Reshaping an antibody interface against Vibrio HypC

The starting design is an antibody Fv set against the hydrogenase isoenzymes formation protein HypC from Vibrio. Its light chain lies along an exposed strand, while its heavy chain covers a neighbouring hydrophobic patch. All structures and binding outcomes here come from prediction, and none has been measured.

Target: MCLCIPSCVIEVRPDTQTALVETMGVVKEVSTHLIAEPVHVGEHLLIHVGFAISKIDQEEARKSLETYQKLMDEIDPEQAWIG

Starting design: VH: QVQLVESGAEVKKPGSSVKVSCKASGGLSSILALSWVRQAPGRGLEWMGRFLFILDDTNYAQNFPGRVTITADKSTSTVYMELRSLTSDDTAVYYCARNEDDTGMDVWGQGTMVTVSS VL: AIRMTQSPSTLSASVGDRVTITCRASQTVYNSLAWYQQKPGKAPKLLIYDASNLQSGVPSRFSGSGSGTEFTLTISSLQPDDFATYYCQQDSLHTPSTFGQGTRLEIK

Predicted structure:
Amino acid sequence: MCLCIPSCVIEVRPDTQTALVETMGVVKEVSTHLIAEPVHVGEHLLIHVGFAISKIDQEEARKSLETYQKLMDEIDPEQAWIG
Amino acid sequence: QVQLVESGAEVKKPGSSVKVSCKASGGLSSILALSWVRQAPGRGLEWMGRFLFILDDTNYAQNFPGRVTITADKSTSTVYMELRSLTSDDTAVYYCARNEDDTGMDVWGQGTMVTVSS
Amino acid sequence: AIRMTQSPSTLSASVGDRVTITCRASQTVYNSLAWYQQKPGKAPKLLIYDASNLQSGVPSRFSGSGSGTEFTLTISSLQPDDFATYYCQQDSLHTPSTFGQGTRLEIK
């Protein structure tokens, strides 16, 4: 199953068309080749395996990350049911 | 279930070229990238290059300067790797391998033996 | 090109042993690291992607850890089927990839 998870831009590297992004403490370098608009620090991007595919606003990114975190918490061993 | 089926073994002379094919039985729609990886007898894995379907473009290892071309034919669901100016050092098994939607290459072809000898 | 160096090159171990293989990158690869198992005459098999994620169908005795420049593959209790050669690979997809030189795991 593939989840497109929003990531926050922490550094922009225009000479290589890349950016550093962070999700839940994990930093990755991604290509911004597919993003036509300039990318700025603090913006949120949807990432698909090494490539940013779109920008996403901060509130939409927050909701998406909360949903992802709840799914991860449902795997907690204290919970006895399977979804 | 996706399978990658490679073309048959080849025997080539030094200085010639080889073109190996890799056909995706389930089509190309589940493939983010398709890489070529070779392995000389008794040696490790050597990544050669890839076709990136997300960009419709390629990237190549630096140690094959100008010798490798990777192309895709979407109408036949086939990716090709051509290696030019062959030497005996190019004798190896050539694998194709895909990334679906993760960094790992989860499906591999069976391998194509290419032997370069005079 | 990013160099990937595995250690040890050869490892001898017994069934039931805990085994650890290390992979070091010449510069940060963040978490873009995969592990593969290969048996003679066979194509490599993906074990771990994104440094620590277990590929579907891979036994849970395999685990990966690390980030940045240093990574480990651990087999918690070695089984007869685990004697093979193991490779790490850095791959972000948007730049050229490299494999480590391999670690051959042998019966002691």
């Amino acid at each position: 199953m593939c989840l497109c998870i929003p990531s926050c831009v922490i550094e922009v590297r225009p000479d290589t068309q890349t950016a550093l992004v962070e999700t839940m403490g994990v930093v990755k370098e991604v290509s911004t080749h597919l993003i036509a608009e300039p990318v700025h620090v603090g913006e949120h991007l949807l990432i698909h395996v090494g490539f940013a595919i779109s920008k996403i606003d901060q509130e939409e990114a927050r909701k998406s990350l909360e949903t992802y975190q709840k799914l991860m918490d449902e795997i907690d061993p204290e919970q006895a049911w399977i979804g | 279930q996706v399978q990658l089926v490679e073309s048959g073994a080849e025997v080539k002379k030094p200085g010639s070229s080889v073109k190996v094919s890799c056909k995706a039985s389930g089509g190309l729609s589940s493939i983010l990238a398709l890489s070529w990886v070779r392995q000389a007898p008794g040696r490790g894995l050597e990544w050669m290059g890839r076709f990136l379907f997300i960009l419709d473009d390629t990237n190549y290892a630096q140690n094959f300067p100008g010798r490798v071309t990777i192309t895709a034919d979407k109408s036949t669901s086939t990716v090709y790797m051509e290696l030019r100016s062959l030497t005996s050092d190019d004798t190896a098994v050539y694998y194709c391998a895909r990334n679906e939607d993760d960094t790992g290459m989860d499906v591999w072809g069976q391998g194509t033996m290419v032997t370069v000898s005079s | 090109a990013i160099r990937m160096t595995q250690s040890p090159s050869t490892l001898s171990a017994s069934v039931g042993d805990r085994v650890t293989i290390t992979c070091r990158a010449s510069q940060t690869v963040y978490n873009s690291l995969a592990w593969y198992q290969q048996k003679p005459g066979k194509a490599p098999k993906l074990l771990i992607y994104d440094a620590s994620n277990l590929q579907s169908g891979v036994p849970s005795r395999f685990s990966g850890s690390g980030s940045g420049t240093e990574f480990t593959l651990t087999i918690s209790s070695l089984q007869p089927d685990d004697f093979a050669t193991y490779y790490c690979q850095q791959d972000s997809l948007h730049t050229p990839s490299t494999f480590g030189q391999g670690t051959r795991l042998e019966i002691k």

Numbering runs sequentially along each chain, and residues without a chain label belong to the target. Heavy-chain L52, I54 and L55 gather around F51, the latter two also reaching L34. Heavy-chain L32 and light-chain L93 meet V49. Light-chain Y30 and N31 follow the strand from V26 to E29, light-chain D50 forms a salt bridge with K28, and light-chain H94 rests on E29, V30, S31 and F51.

The variant carrying light-chain H94F, in CDR-L3, is predicted to bind far more loosely than the starting design. Phenylalanine keeps a ring but gives up histidine's hydrogen-bonding nitrogens beside E29 and S31. That may matter here, but no reliable pose emerges to test the idea.

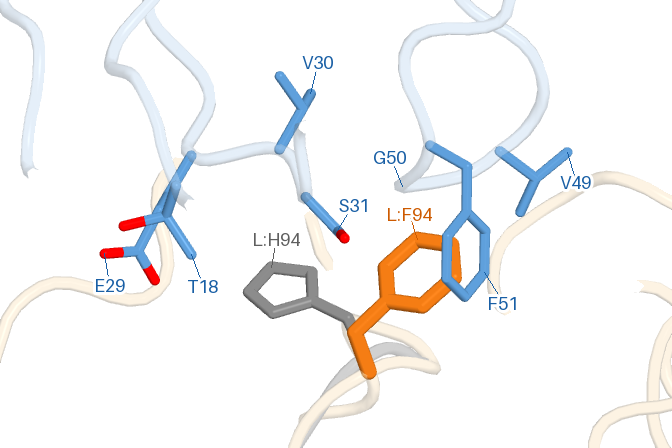
Light-chain H94F laid onto the earlier pose near E29, S31 and F51, with the old side chain gray, the new one orange and target residues blue. Dashes in these pictures mark polar contacts in a single prediction; a bond that most other predictions lack is treated as absent in the text.

With heavy-chain I54F in CDR-H2 and light-chain S92N and H94W in CDR-L3, the modelled grip is much worse. Two residues touching F51 grow at once, while light-chain S92 had only grazed V49 and G50. Crowding is plausible, but without a credible pose no single edit can be blamed.

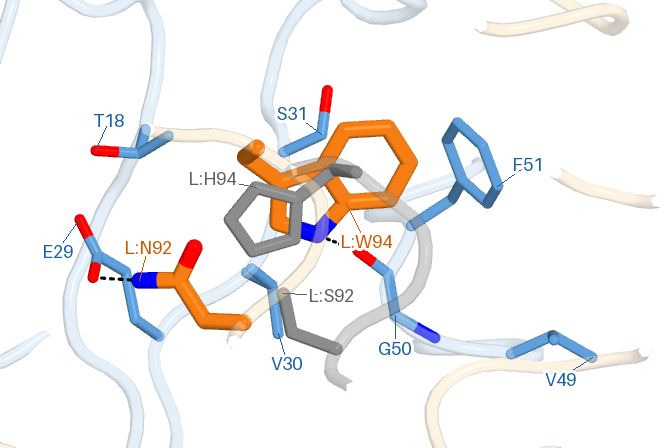
Light-chain H94W and S92N near E29, V49, G50 and F51.

Heavy-chain L32N, within CDR-H1, is predicted to favor binding. Asparagine lies against V49 just as leucine did, so the contacts do not explain the gain. A polar amide may simply suit this edge of the hydrophobic patch. This variant becomes the current lead.

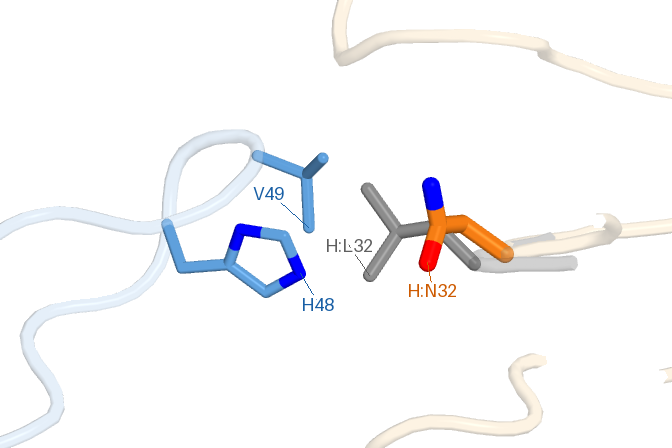
Heavy-chain L32N beside H48 and V49.

The binder is next altered by heavy-chain D101E in CDR-H3 and light-chain H94R, and its predicted grip loosens. The histidine had hydrogen-bonded to E29. Arginine keeps the same neighbours, bonds to the E29 backbone and adds a salt bridge to its side chain, while the heavy-chain acid stays marginal to V49. An attractive charge pair is not enough to carry these two edits.

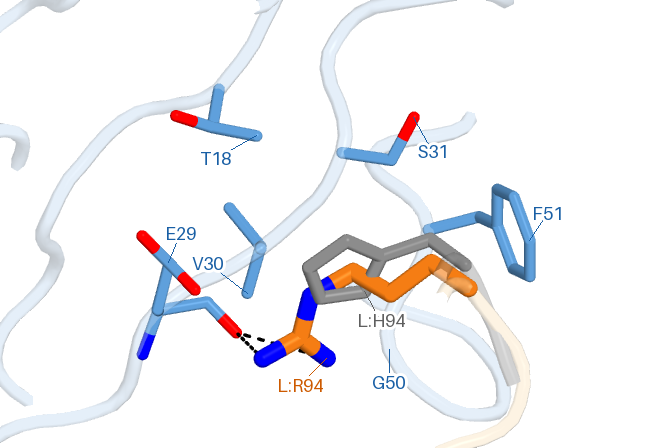
Light-chain H94R among E29, V30, S31 and F51.

Heavy-chain D102Q in CDR-H3, with light-chain Y49N in the framework, gives a binder likely on par with the current lead. Aspartate lay against V49 and G50, whereas glutamine only brushes V49, and the framework position makes no lasting contact either way. Light-chain N31 gains a hydrogen bond to K28 as heavy-chain N32 leaves V49, perhaps an even trade. Neither edit is kept.

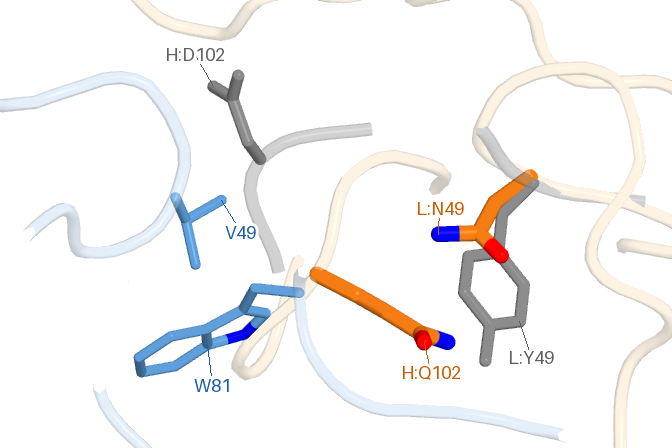
Heavy-chain D102Q and light-chain Y49N with V49 and W81, the old binder laid onto the new pose.

With heavy-chain I54M, light-chain N31H in CDR-L1 and light-chain H94F, the binder is expected to grip far worse, and it finds no convincing pose. Light-chain N31 had no stable contact to lose. Heavy-chain I54, however, sat on L34 and F51, where a flexible methionine might fit less snugly than a branched isoleucine.

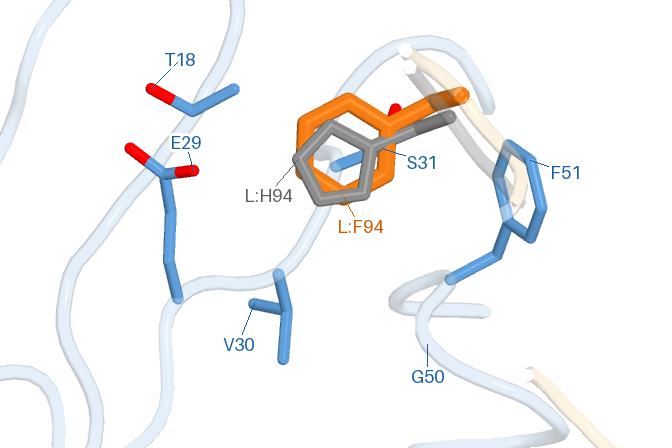
Light-chain H94F laid onto the earlier pose near T18, E29 and F51.

Heavy-chain D57T in CDR-H2, together with light-chain H94W, strongly disfavors binding in the prediction. The aspartate had no persistent hold on the target, while the histidine had its bond to E29 and its seat against F51. The complex is too uncertain to show what replaces them.

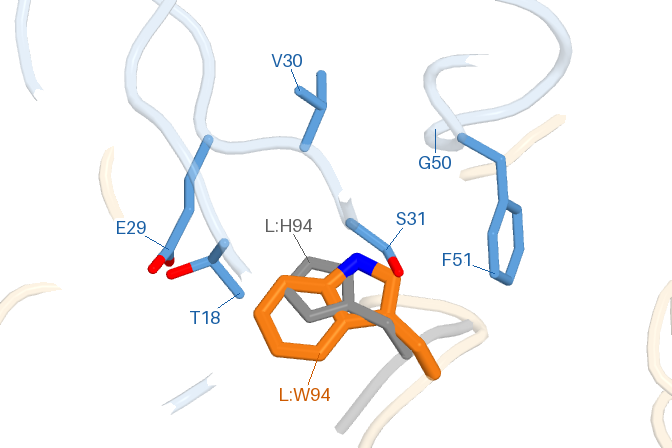
Light-chain H94W near E29, S31 and F51.

When the current lead is altered by light-chain H94W alone, its computed grip loosens. Tryptophan reaches T18 and G50 but loses V30 and the hydrogen bond to E29, suggesting that the larger ring seats differently. The drop is milder than before, so heavy-chain D57T appears to have added a cost of its own.

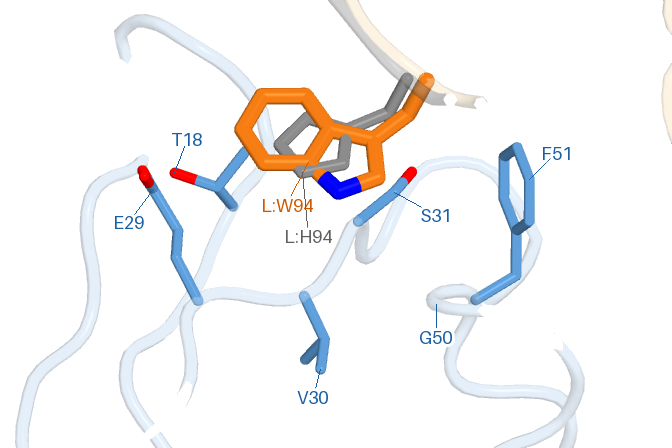
Light-chain H94W among T18, E29, S31, G50 and F51.

The variant pairing heavy-chain N32L with light-chain H94W is likely much looser than the current lead. Tryptophan alone still gave a defined complex, but restoring leucine beside V49 leaves none that can be trusted. That again argues for asparagine at heavy-chain position 32.

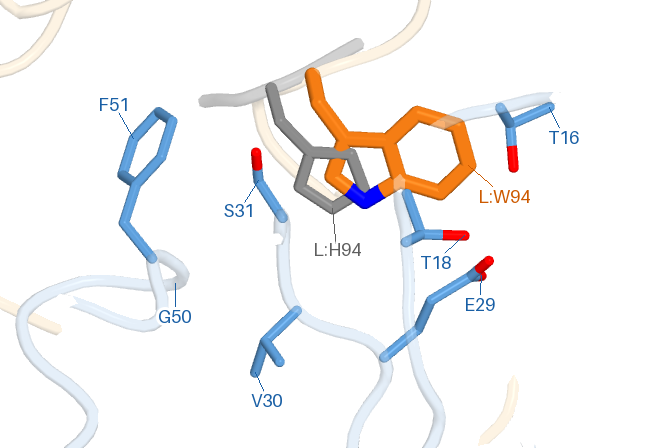
Light-chain H94W near T16, T18, E29 and F51.

With heavy-chain L55Q and D102Y and light-chain Y30S in CDR-L1, the predicted grip is far worse. The leucine covered H33, L34 and F51, the aspartate met V49 and G50, and the tyrosine lay across L20, V27 and E29 while hydrogen-bonding to R13. No dependable pose remains. Losing two hydrophobic contacts could account for this, though the edits cannot be separated.

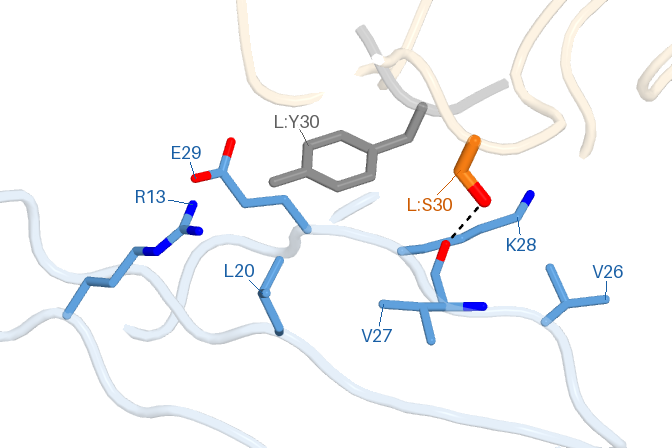
Light-chain Y30S near R13, L20, V27 and E29.

Light-chain N31H and H94F together are predicted to favor binding. Where asparagine had no steady partner, light-chain H31 settles on V26 and V27 and forms a backbone-to-backbone hydrogen bond with V27, much as paired strands do. Phenylalanine gives up the bond to E29 but keeps the old histidine's neighbours and adds T18 and G50. Heavy-chain D101 also bonds to the V49 backbone and light-chain D50 closes on V26 and K28, although heavy-chain I54 slips off L34 and F51.

Both edits enter the current lead. The same pair fared very badly alongside heavy-chain I54M, which singles out the methionine as harmful. Since light-chain H94F also failed in the starting design, its value seems to depend on the residues around it.

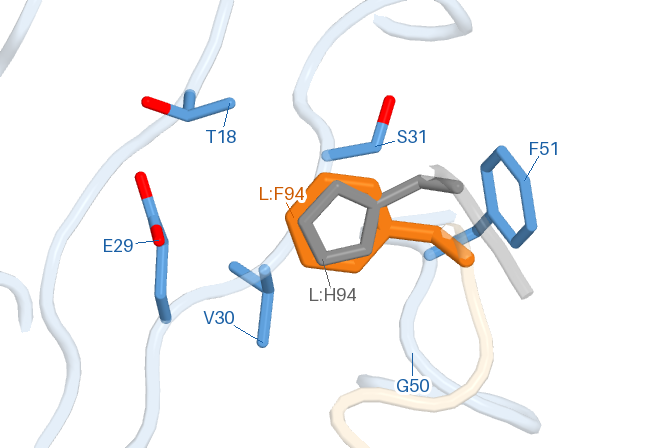
Light-chain H94F among T18, E29, V30, S31, G50 and F51.

The binder is then altered by heavy-chain L55V and light-chain Y30F and S92T, and its modelled grip stays much as it was. Valine still covers L34 and F51, and threonine, like serine, only skims E29 and G50. Phenylalanine loses the bond to R13 but keeps L20, V27 and E29, hinting that the ring matters more than the hydroxyl. Heavy-chain I54 returns to the patch while heavy-chain D101 loses its backbone bond. The current lead stands.

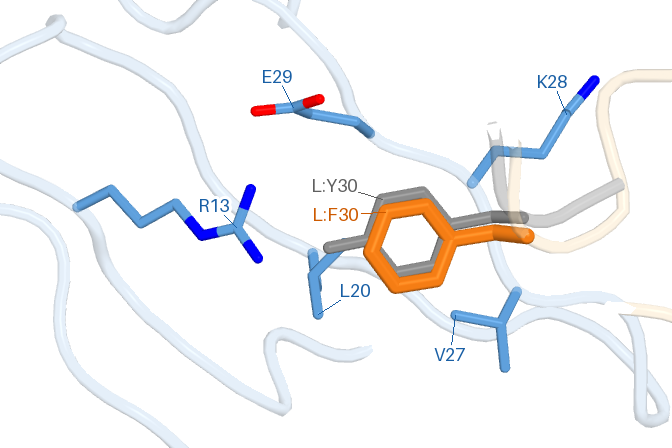
Light-chain Y30F beside R13, L20, V27 and E29.

Light-chain N53F, in CDR-L2, yields a binder likely level with the current lead. The ring rests on V26, which asparagine scarcely reached, but extra hydrophobic contact at this rim seems to buy little. The edit is not carried forward.

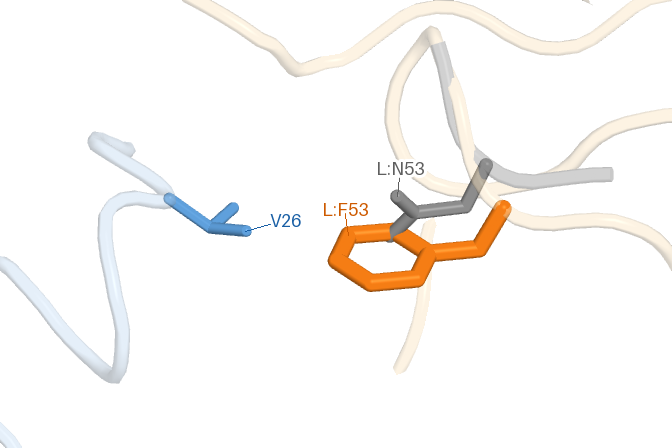
Light-chain N53F beside V26.

With heavy-chain N32L and light-chain F94H, the binder is predicted to grip far worse and has no settled pose. These reversions remove the asparagine against H48 and V49 and the phenyl ring spanning T18 to F51. Only light-chain H31 now differs from the start, so it appears unable to sustain the gains alone.

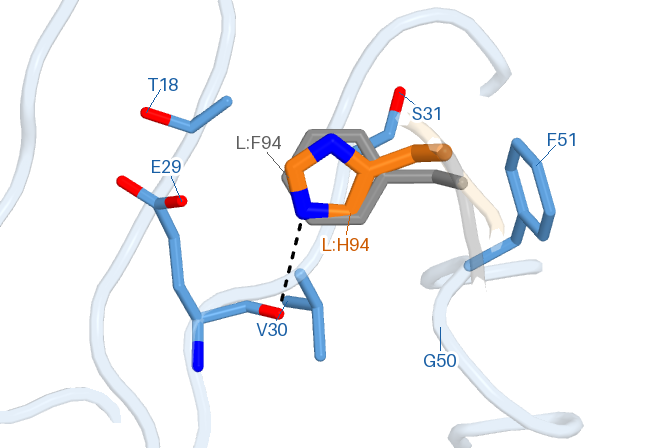
Light-chain F94H near T18, E29, G50 and F51.

Heavy-chain L55I, with light-chain L93H and T95Q in CDR-L3, is computed to favor binding. Isoleucine keeps L34 and F51, histidine keeps V49, and glutamine just reaches E29 where threonine had no regular contact. Heavy-chain I54 also regains F51. A subtly better fit around that ring is possible, but these modest shifts credit no one edit. All three pass into the current lead.

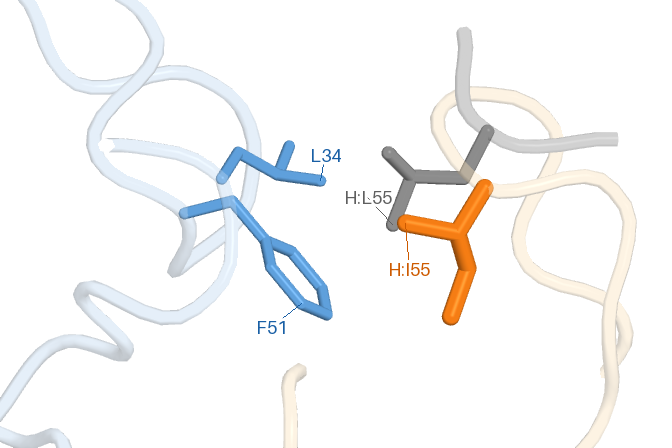
Heavy-chain L55I against L34 and F51.

The binder is altered by heavy-chain I54V and D101Y and light-chain Y30S, and its expected grip loosens sharply. The isoleucine had been touching L34, H48, F51 and I53, the aspartate hydrogen-bonding to H48, and the tyrosine covering L20, V27 and E29. Two contacts shrink while a small hydrogen-bonding partner turns bulky. Any of these could explain why no reliable pose survives.

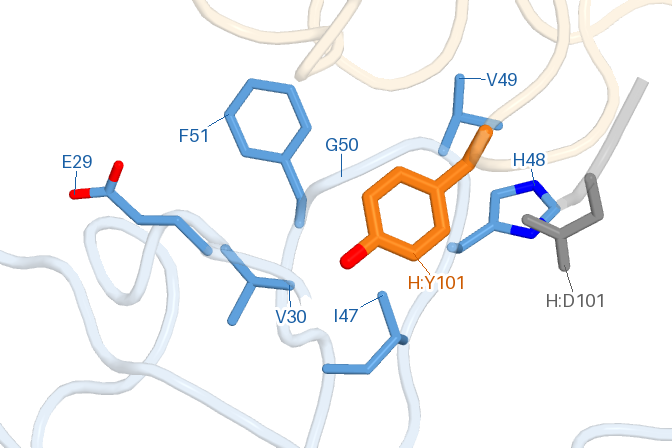
Heavy-chain D101Y laid onto the earlier pose near H48, V49 and F51.

The variant with light-chain Y30G and F94W is likely far looser than the current lead. Glycine abandons R13, L20 and E29 and hardly meets V27. Tryptophan keeps most of phenylalanine's contacts, losing G50 but bonding to the E29 backbone. The missing tyrosine ring looks the larger loss, though the two edits are not separated.

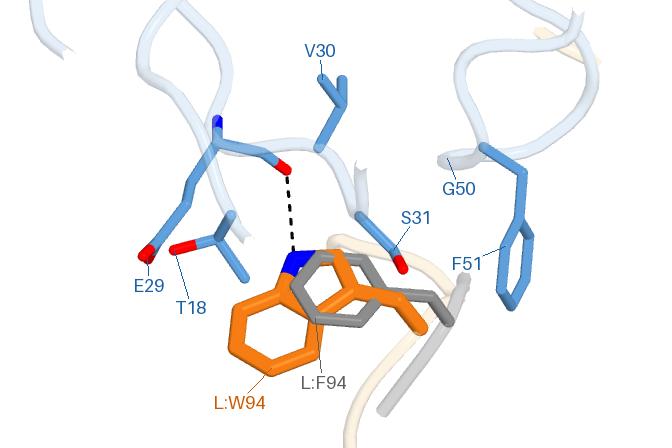
Light-chain F94W among T18, E29, V30, S31 and F51.

The best design overall therefore carries heavy-chain L32N and L55I with light-chain N31H, L93H, H94F and T95Q. It is predicted to bind far better than the start, with moderate confidence in the modelled interface.

Final design: VH: QVQLVESGAEVKKPGSSVKVSCKASGGLSSINALSWVRQAPGRGLEWMGRFLFIIDDTNYAQNFPGRVTITADKSTSTVYMELRSLTSDDTAVYYCARNEDDTGMDVWGQGTMVTVSS VL: AIRMTQSPSTLSASVGDRVTITCRASQTVYHSLAWYQQKPGKAPKLLIYDASNLQSGVPSRFSGSGSGTEFTLTISSLQPDDFATYYCQQDSHFQPSTFGQGTRLEIK

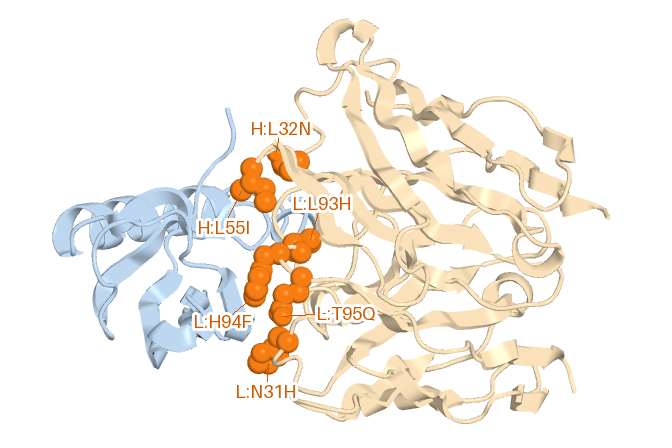
The whole final complex, with the target pale blue, the binder pale orange and side chains that differ from the start as orange spheres.

The predictions favor a binder that holds both the exposed strand and the patch around F51. Along the strand, they favor an aromatic ring at light-chain position 30 over L20 and V27, light-chain H31 pairing with the V27 backbone, and light-chain D50 opposite K28. Light-chain F94 bridges strand and patch, but is favored only in company with heavy-chain N32 and light-chain H31. The patch itself suits branched aliphatic residues at heavy-chain positions 52, 54 and 55. Its edge, at H48 and V49, suits polar ones: heavy-chain N32 and D101 both hydrogen-bond to H48, and light-chain H93 rests on V49.

The predictions argue against leucine at heavy-chain position 32, methionine at heavy-chain 54, threonine at heavy-chain 57 and tryptophan at light-chain 94. Arginine at light-chain 94 and tiny residues at light-chain 30 also look unfavorable, though they appear only alongside other edits. An added salt bridge or rim contact brings no predicted gain in these variants, and close fit across both surfaces seems to count for more.